Student: How does a nanobody grip a helical surface where tyrosines and aliphatic side chains lie among charged ones? It has to cover the greasy parts without stranding a charge away from water.

The target is an RNA polymerase sigma-70 region 2 domain-containing protein: MFDSLLDKARAGDKASKEEIINRLQPLIISSIRRYYNKPKEYEDLIQDGNLIILECIEDYEPSKGVHFLGYVKTMLRYLYLDKHKTKIHHSLNEVVGDGEVE

The starting nanobody is: QVQLVETGGGLVQPGGSLRLSCTASGFTFSLHPMNWVRQAPGKGLEWLSVIGLSNNVTSYADSVKGRFTISRDNAKNTLYLQMNSLQPDDTAVYFCARLAAVPIDISDADYSHWGQGTQVTVSS

Folding the sequences together gives this model.
């Protein structure tokens, strides 16, 4: 089901892109809360997340649906961690930077 | 079409330094975390470092921490690896890669997001 929606979105269908973004709003919100929880900035942070989902739709290599969600999660993590605008070297020294936000 | 092209490899003496570059095209470079990996002769891939969307977020494997520095210039679509204090064990082909933080699937899908590599040889 999600694979068919994703195929249409990757072919350029705007309604399919919007539906994917709408379905992934809970993932965006949870990522913001986990990595850069700034309630006064939520509208802007959500729009940044929407942009990343669009980028993921364009760049994703088709495989199993589980892989797309994992890809989006990773991209959102880096997006919101980068918002801190400070060097976070030691707390993210483990592979792939999946540490807790300071 | 995603393309990643590594340059800057070569022969260097132990204790020496090299700076690798990776030029990216075919995608919005500034919206993707980037990685350096290497493959020594007869061995598997070894992850070395990841950088987030800017120079703010970096992480390193223990084997290179303190000696290697990852950086990026988004205006030039270029990823860098500064390698200092090189030793013979650093001899390998070095690749830049668009690898996600999701556990690497054994499938070949992830290999389409990295270049042909650049050879680094550390020998006295």
């Amino acid at each position: 089901m999600f694979d068919s929606l994703l195929d249409k979105a990757r072919a350029g269908d705007k309604a399919s892109k919007e539906e994917i973004i709408n379905r992934l709003q809970p993932l965006i919100i949870s990522s913001i809360r986990r990595y850069y929880n700034k309630p006064k900035e939520y509208e802007d942070l959500i729009q940044d997340g929407n942009l990343i989902i669009l980028e993921c739709i364009e760049d994703y290599e088709p495989s199993k649906g589980v892989h797309f969600l994992g890809y989006v999660k990773t991209m959102l993590r880096y997006l919101y961690l980068d918002k801190h605008k400070t060097k976070i070297h030691h707390s993210l020294n483990e592979v792939v930077g999946d540490g807790e936000v300071e | 079409q995603v393309q990643l092209v590594e340059t800057g490899g070569g022969l260097v003496q132990p204790g020496g330094s090299l700076r690798l570059s990776c030029t990216a095209s075919g995608f919005t470079f500034s919206l993707h975390p980037m990685n350096w990996v290497r493959q020594a002769p007869g061995k598997g891939l070894e992850w070395l470092s990841v950088i987030g969307l800017s120079n703010n977020v970096t992480s390193y494997a223990d084997s290179v921490k303190g000696r290697f520095t990852i950086s990026r210039d988004n205006a030039k679509n270029t990823l860098y690896l500064q390698m200092n204090s090189l030793q013979p064990d650093d001899t390998a082909v070095y690749f830049c890669a668009r690898l996600a933080a999701v556990p690497i699937d054994i499938s070949d899908a992830d290999y389409s997001h990295w270049g042909q590599g650049t050879q680094v040889t550390v020998s006295s």

Tutor: We can compare variants with the incumbent, the best design so far, numbering each chain sequentially. All structures and outcomes are computer predictions, not measurements.

Student: What does Ser112→Asp do in the binder's CDR3?

Tutor: Predicted binding is greatly reduced. Ser112 only grazes the target's Glu61, and with aspartate the binder has no reliable placement. Repulsion between the carboxylates is a plausible cause.

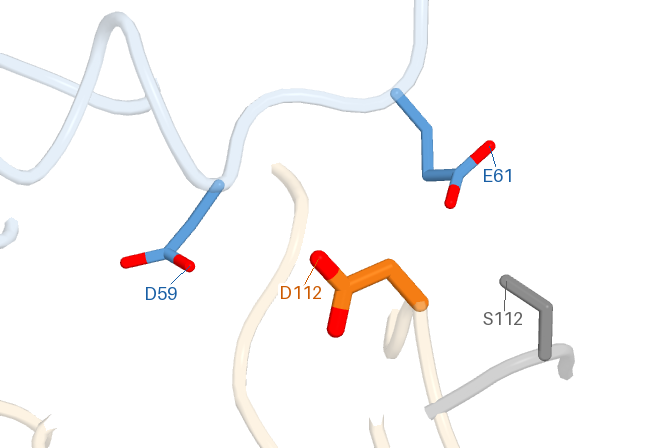
Ser112→Asp laid onto the earlier pose near target Asp59 and Glu61, with the old side chain gray, the new one orange and target residues blue. Each close-up shows one of several predicted models, with close polar atoms joined by dashes; the description keeps to bonds found in a majority of the models.

Student: And Val102→His, in the same loop?

Tutor: Predicted binding is essentially unchanged. Neither side chain makes a lasting contact, although the pose shifts and the binder's Ala101 leaves the target's Thr74. The starting design stays.

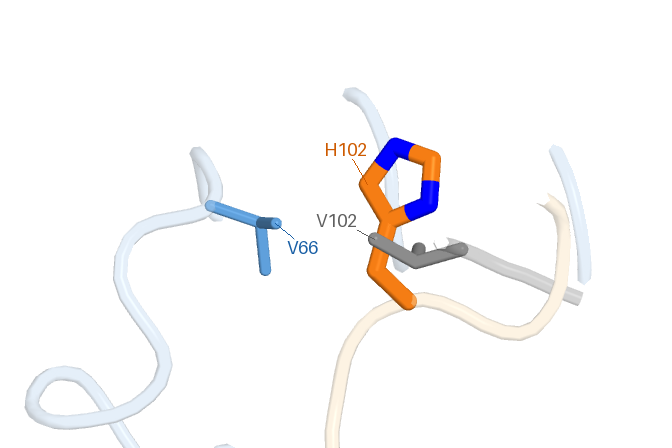
Val102→His near target Val66, with the old binder laid onto the new pose.

Student: What about Leu53→Phe in CDR2?

Tutor: It scores about level with the incumbent. Leucine rests on the target's Tyr78 and Leu79, and phenylalanine also reaches Ile52 and Met75. But the binder shifts, and its Leu31, Arg98 and Ala101 lose packing, which may cancel the gain.

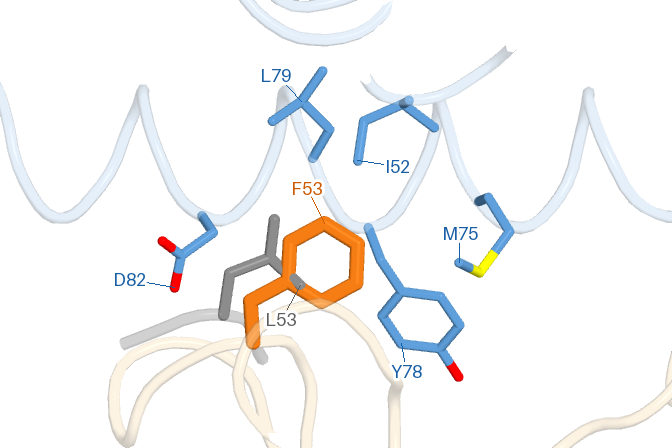
Leu53→Phe among target Ile52, Met75, Tyr78 and Leu79.

Student: What happens with Asp110→Ile in CDR3?

Tutor: The modelled interface improves greatly, and this becomes the incumbent. Aspartate has no stable partner, whereas isoleucine lies against Val66 in a target loop. In the shifted pose, the binder's Ala101 moves from target Thr74 to Val66, and its Leu99 meets Thr74 and Tyr78. Binder Pro33 and Arg98 lose packing on Met75 and Asp59, respectively. Trading a water-loving carboxylate for a hydrocarbon probably lets CDR3 settle onto nonpolar surface.

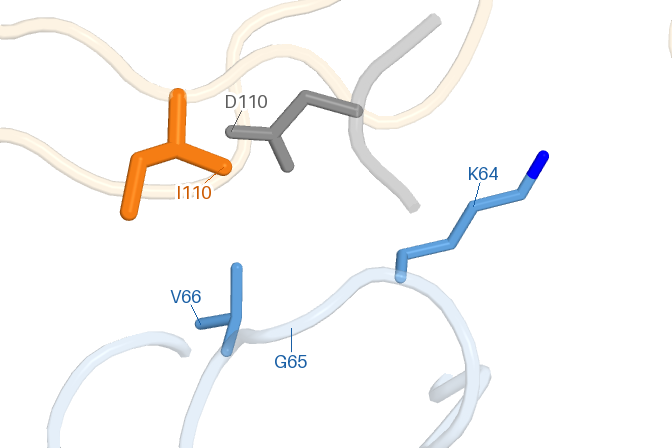
Asp110→Ile beside target Lys64, Gly65 and Val66, with the old binder laid onto the new pose.

Student: With Ile110 in place, how does His32→Trp in CDR1 fare?

Tutor: It is expected to reduce affinity sharply. Histidine hydrogen-bonds to the target's Glu55 and touches Met75. Tryptophan covers Asp59, Tyr71 and Met75 but gives up that bond, and the binder's His113 loses its own to target Glu61. This acidic patch seems to suit a compact polar ring.

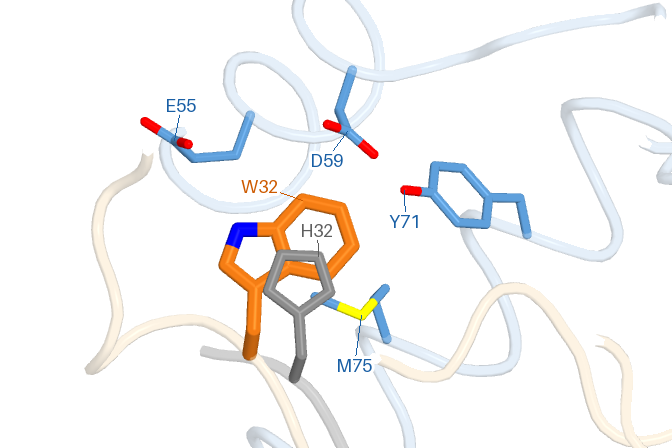
His32→Trp with target Glu55, Asp59, Tyr71 and Met75.

Student: And next door, Leu31→Tyr?

Tutor: The modelled interface is about as good as before, so leucine stays. Both residues lean on the target's Glu55, and tyrosine adds Ile52 as the pose shifts. The extra contact brings no evident benefit.

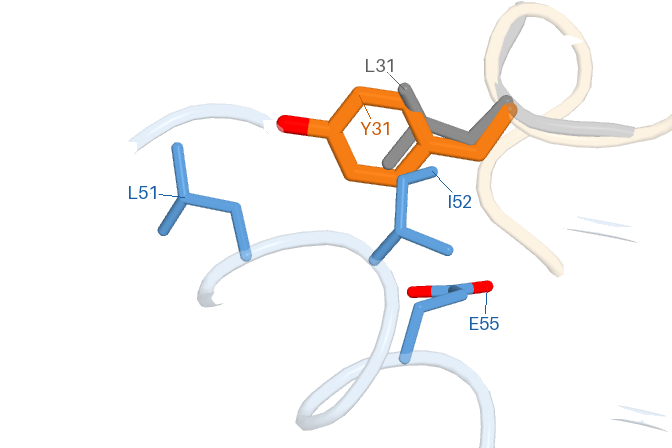
Leu31→Tyr near target Leu51, Ile52 and Glu55, with the old binder laid onto the new pose.

Student: What does Ile106→Asn do in CDR3?

Tutor: It leaves predicted binding much the same and is not kept. Isoleucine merely brushes the target's Tyr78, and asparagine finds no steady partner, so there is apparently little to lose.

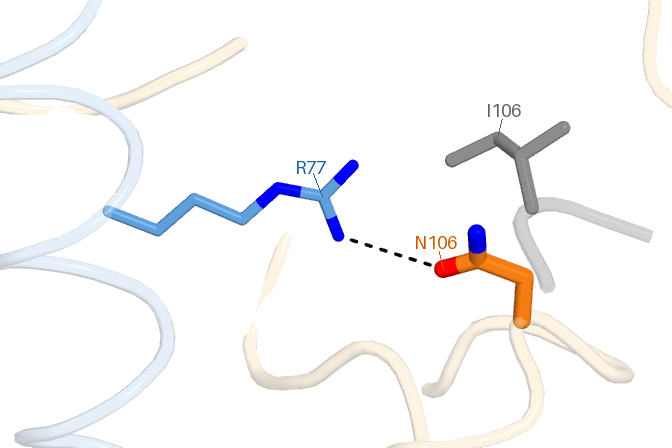
Ile106→Asn near target Arg77, with the old binder laid onto the new pose.

Student: How about Ser54→Met in CDR2?

Tutor: That is predicted to impair binding. Serine hydrogen-bonds to the target's Asp82 through both backbone and side chain. Methionine keeps the backbone bond in a shifted pose, but its side chain can only rest against the aspartate. Losing the hydroxyl, a good donor to a carboxylate, is the likely cost.

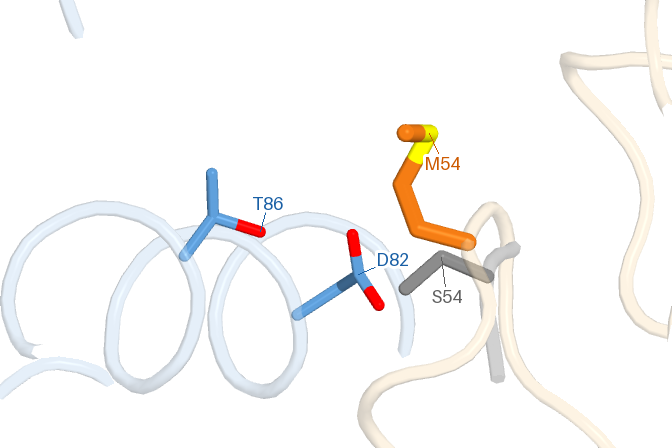
Ser54→Met beside target Asp82 and Thr86.

Student: And Leu53→Trp?

Tutor: The modelled interface deteriorates badly. In the incumbent, Leu53 sits against the target's Leu79 and Asp82, while the tryptophan variant has no convincing pose. Phenylalanine is tolerated in the starting design, so the larger indole may exceed the space available, though the backgrounds differ.

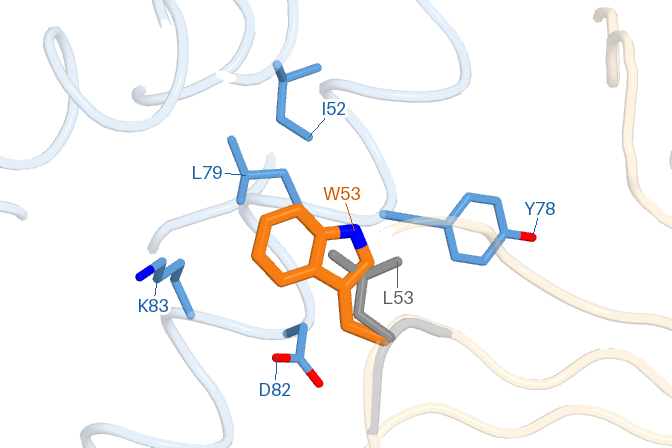
Leu53→Trp laid onto the earlier pose among target Ile52, Tyr78, Leu79, Asp82 and Lys83.

Student: What of Val57→Ile, also in CDR2?

Tutor: It scores below the incumbent. Both side chains touch the target's Tyr78, Leu81, Asp82 and Lys85, so the contacts do not explain the drop. Perhaps the added carbon crowds an already snug fit.

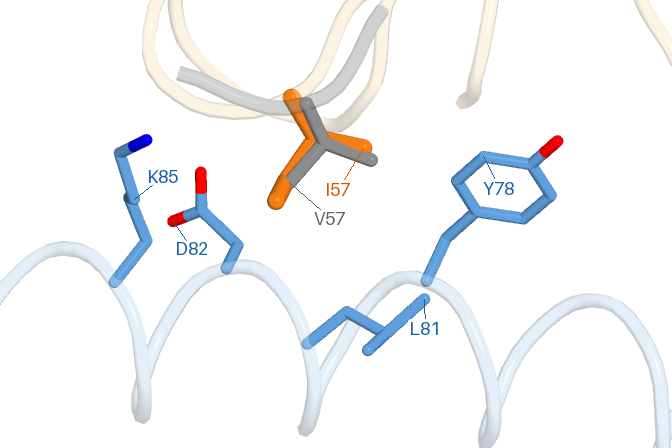
Val57→Ile against target Tyr78, Leu81, Asp82 and Lys85.

Student: How does Ile106→Trp compare?

Tutor: Predicted binding is reduced. Isoleucine's faint touch on the target's Tyr78 gives way to no persistent contact. Asparagine loses the same touch harmlessly, so the cause is unclear, though tryptophan's bulk might disturb the loop.

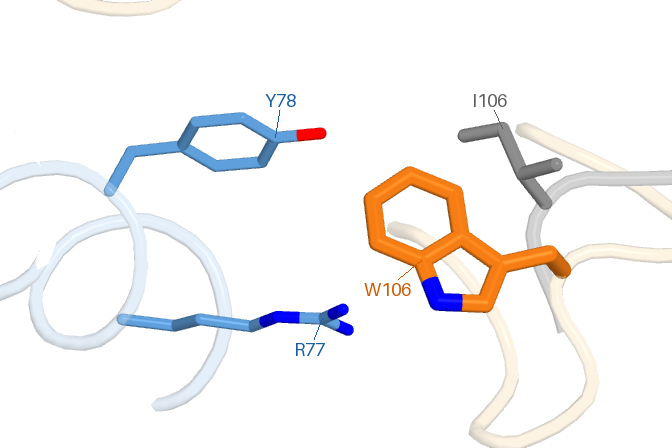
Ile106→Trp near target Arg77 and Tyr78.

Student: And Ala100→Asn in CDR3?

Tutor: The modelled interface deteriorates. Alanine lies just within reach of the target's Val66, Gly70, Tyr71 and Thr74, while asparagine skims Glu61 and Tyr71. The pose shifts, and the binder's Ser112 loses a backbone hydrogen bond to target Lys64. A larger, polar residue may nudge the loop out of place.

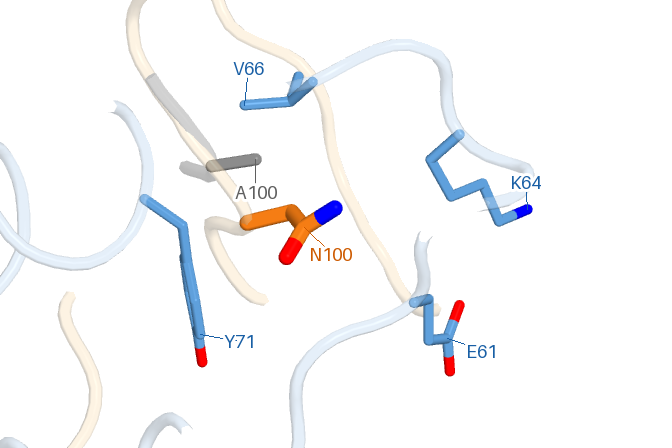
Ala100→Asn with target Glu61, Lys64, Val66 and Tyr71.

Student: What does Val102→Leu do?

Tutor: It is expected to reduce affinity. In this incumbent, the Val102 backbone hydrogen-bonds to the target's Thr74. Leucine loses that bond and only grazes Thr74, Arg77 and Tyr78. The starting design has no such bond to lose, which could explain why histidine is harmless there.

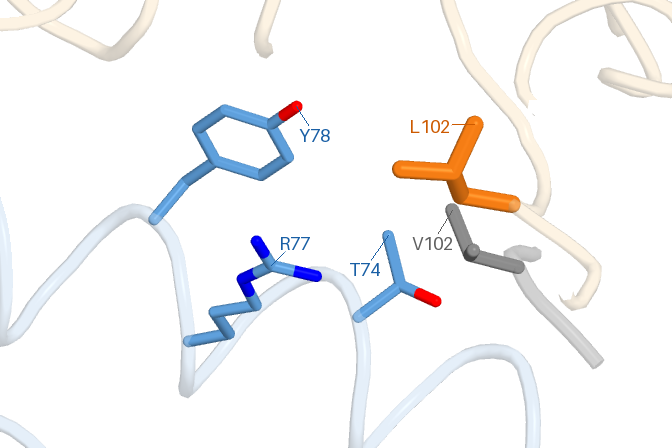
Val102→Leu beside target Thr74, Arg77 and Tyr78.

Student: What about Asn56→Phe in CDR2?

Tutor: Predicted binding holds about steady, and the incumbent stays. Asparagine lies against the target's Lys85, and phenylalanine extends to Thr86 as well. There appears to be room for a ring, but no clear reward.

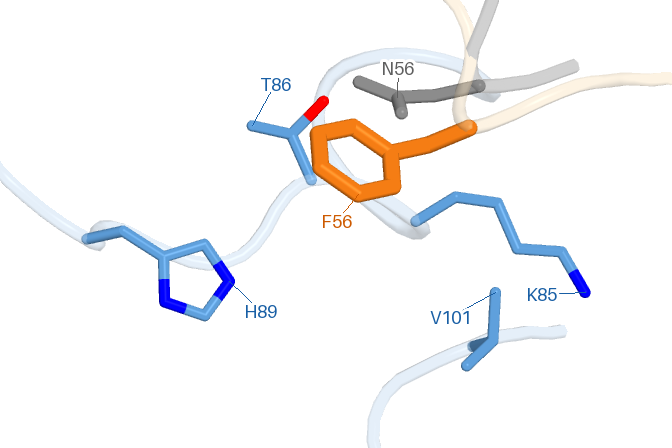
Asn56→Phe with the target's Lys85, Thr86, His89 and Val101.

Student: And Val50→His, in that loop too?

Tutor: This variant scores far below the incumbent. Valine presses against the target's Tyr78, and with histidine no trustworthy pose emerges. A bigger, more polar side chain probably fits poorly against that aromatic ring.

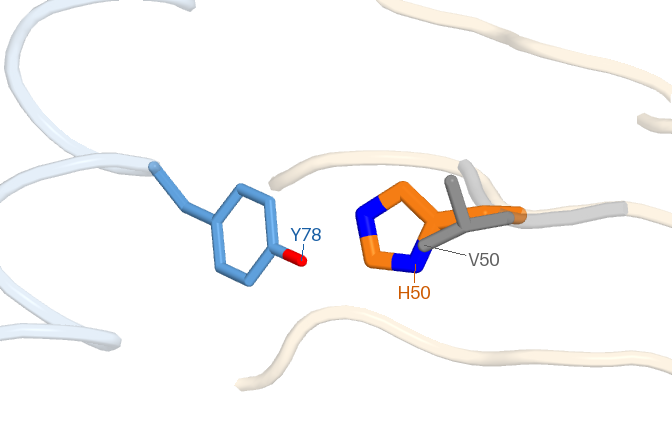
Val50→His beside target Tyr78.

Student: How does the binder's Gly52→Tyr fare?

Tutor: It is predicted to impair binding severely. Glycine sits at the very edge of contact with the target's Tyr78, and the tyrosine variant cannot be placed with confidence. Having no side chain here may be what lets CDR2 approach the helix.

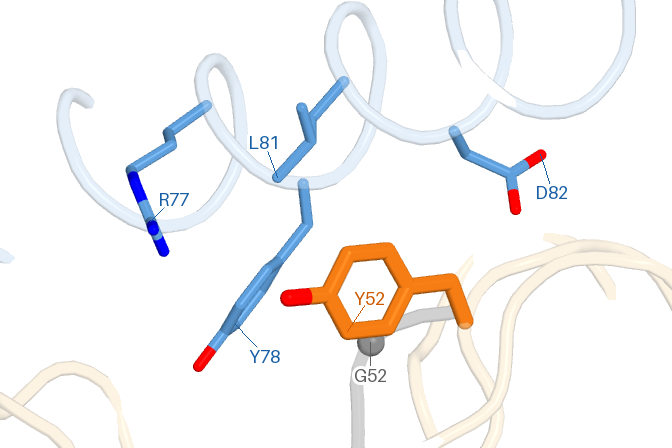
Gly52→Tyr among target Arg77, Tyr78, Leu81 and Asp82.

Student: What happens with Asn56→Leu?

Tutor: Predicted binding is improved, and Leu56 joins Ile110 in the incumbent. Where asparagine meets only the target's Lys85, leucine also lies along Thr86 and His89. Since phenylalanine brings no gain, shape seems to matter as well as hydrophobicity, with the branched chain fitting this stretch of helix better than a flat ring.

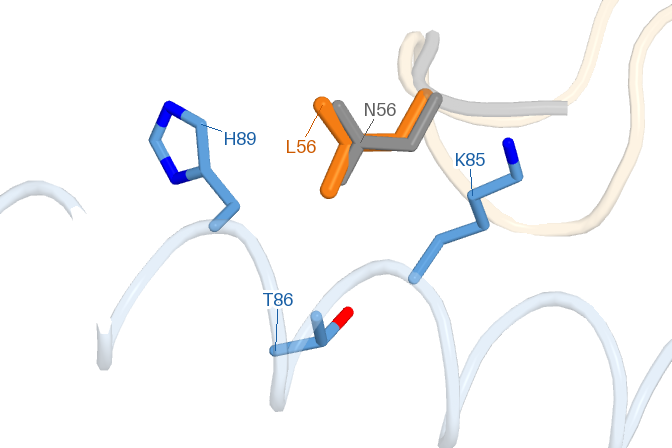
Asn56→Leu against target Lys85, Thr86 and His89.

Student: And Ser112→Asp on this incumbent?

Tutor: Here it is expected to enhance affinity, and it is kept. Aspartate retains serine's backbone hydrogen bond to the target's Lys64 and also nestles against that lysine. Elsewhere, binder Pro33 regains target Met75 as His32 leaves it, and binder Arg98 loses its salt bridge to Asp59. The same mutation is very damaging in the starting design, where position 112 lies by target Glu61. The pose that comes with Ile110 plausibly gives it a positive neighbor, although no salt bridge to Lys64 is modelled.

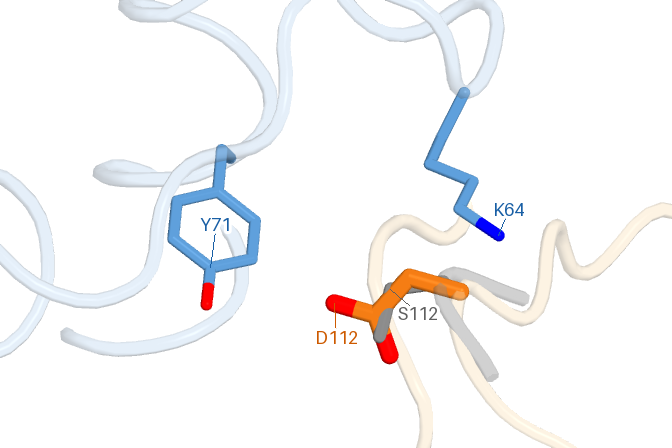
Ser112→Asp near target Lys64 and Tyr71.

Student: Which design ranks highest overall?

Tutor: The one carrying Asn56→Leu/Asp110→Ile/Ser112→Asp, which scores far above the start and has a confidently modelled interface.

Its sequence is: QVQLVETGGGLVQPGGSLRLSCTASGFTFSLHPMNWVRQAPGKGLEWLSVIGLSNLVTSYADSVKGRFTISRDNAKNTLYLQMNSLQPDDTAVYFCARLAAVPIDISDAIYDHWGQGTQVTVSS

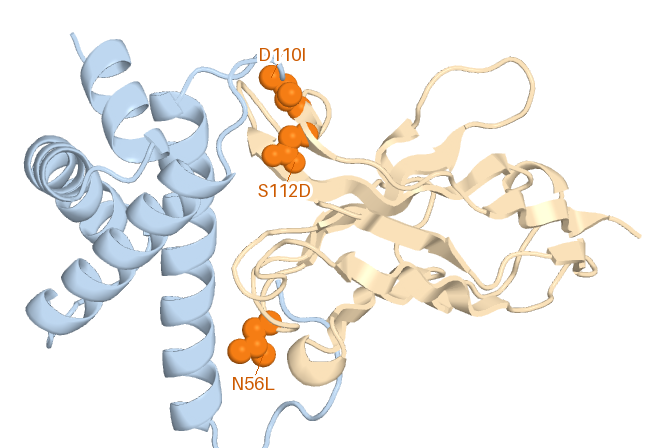
The whole final complex, with the target pale blue, the binder pale orange and the side chains that differ from the start as orange spheres.

Student: So what does this target want from a binder?

Tutor: The predictions favor aliphatic side chains of the right size: Ile110 on the target's Val66, Leu56 along its Lys85, Thr86 and His89, and Val50 and Val57 around its Tyr78. They favor polar partners for the target's acids, with Ser54 at Asp82 and His32 near Glu55 and Asp59. On the binder, Gly52 and Ala100 are best left small, and Val102 is worth keeping for its backbone bond to target Thr74. Aspartate at 112 is favored only in the pose that sets it beside target Lys64.

They argue against tryptophan at binder positions 32, 53 and 106, added bulk at 50, 52, 57, 100 and 102, and trading a hydrogen bond for more contact. The mutations Leu31→Tyr and Ile106→Asn suggest some freedom at those positions, but neither improves predicted binding.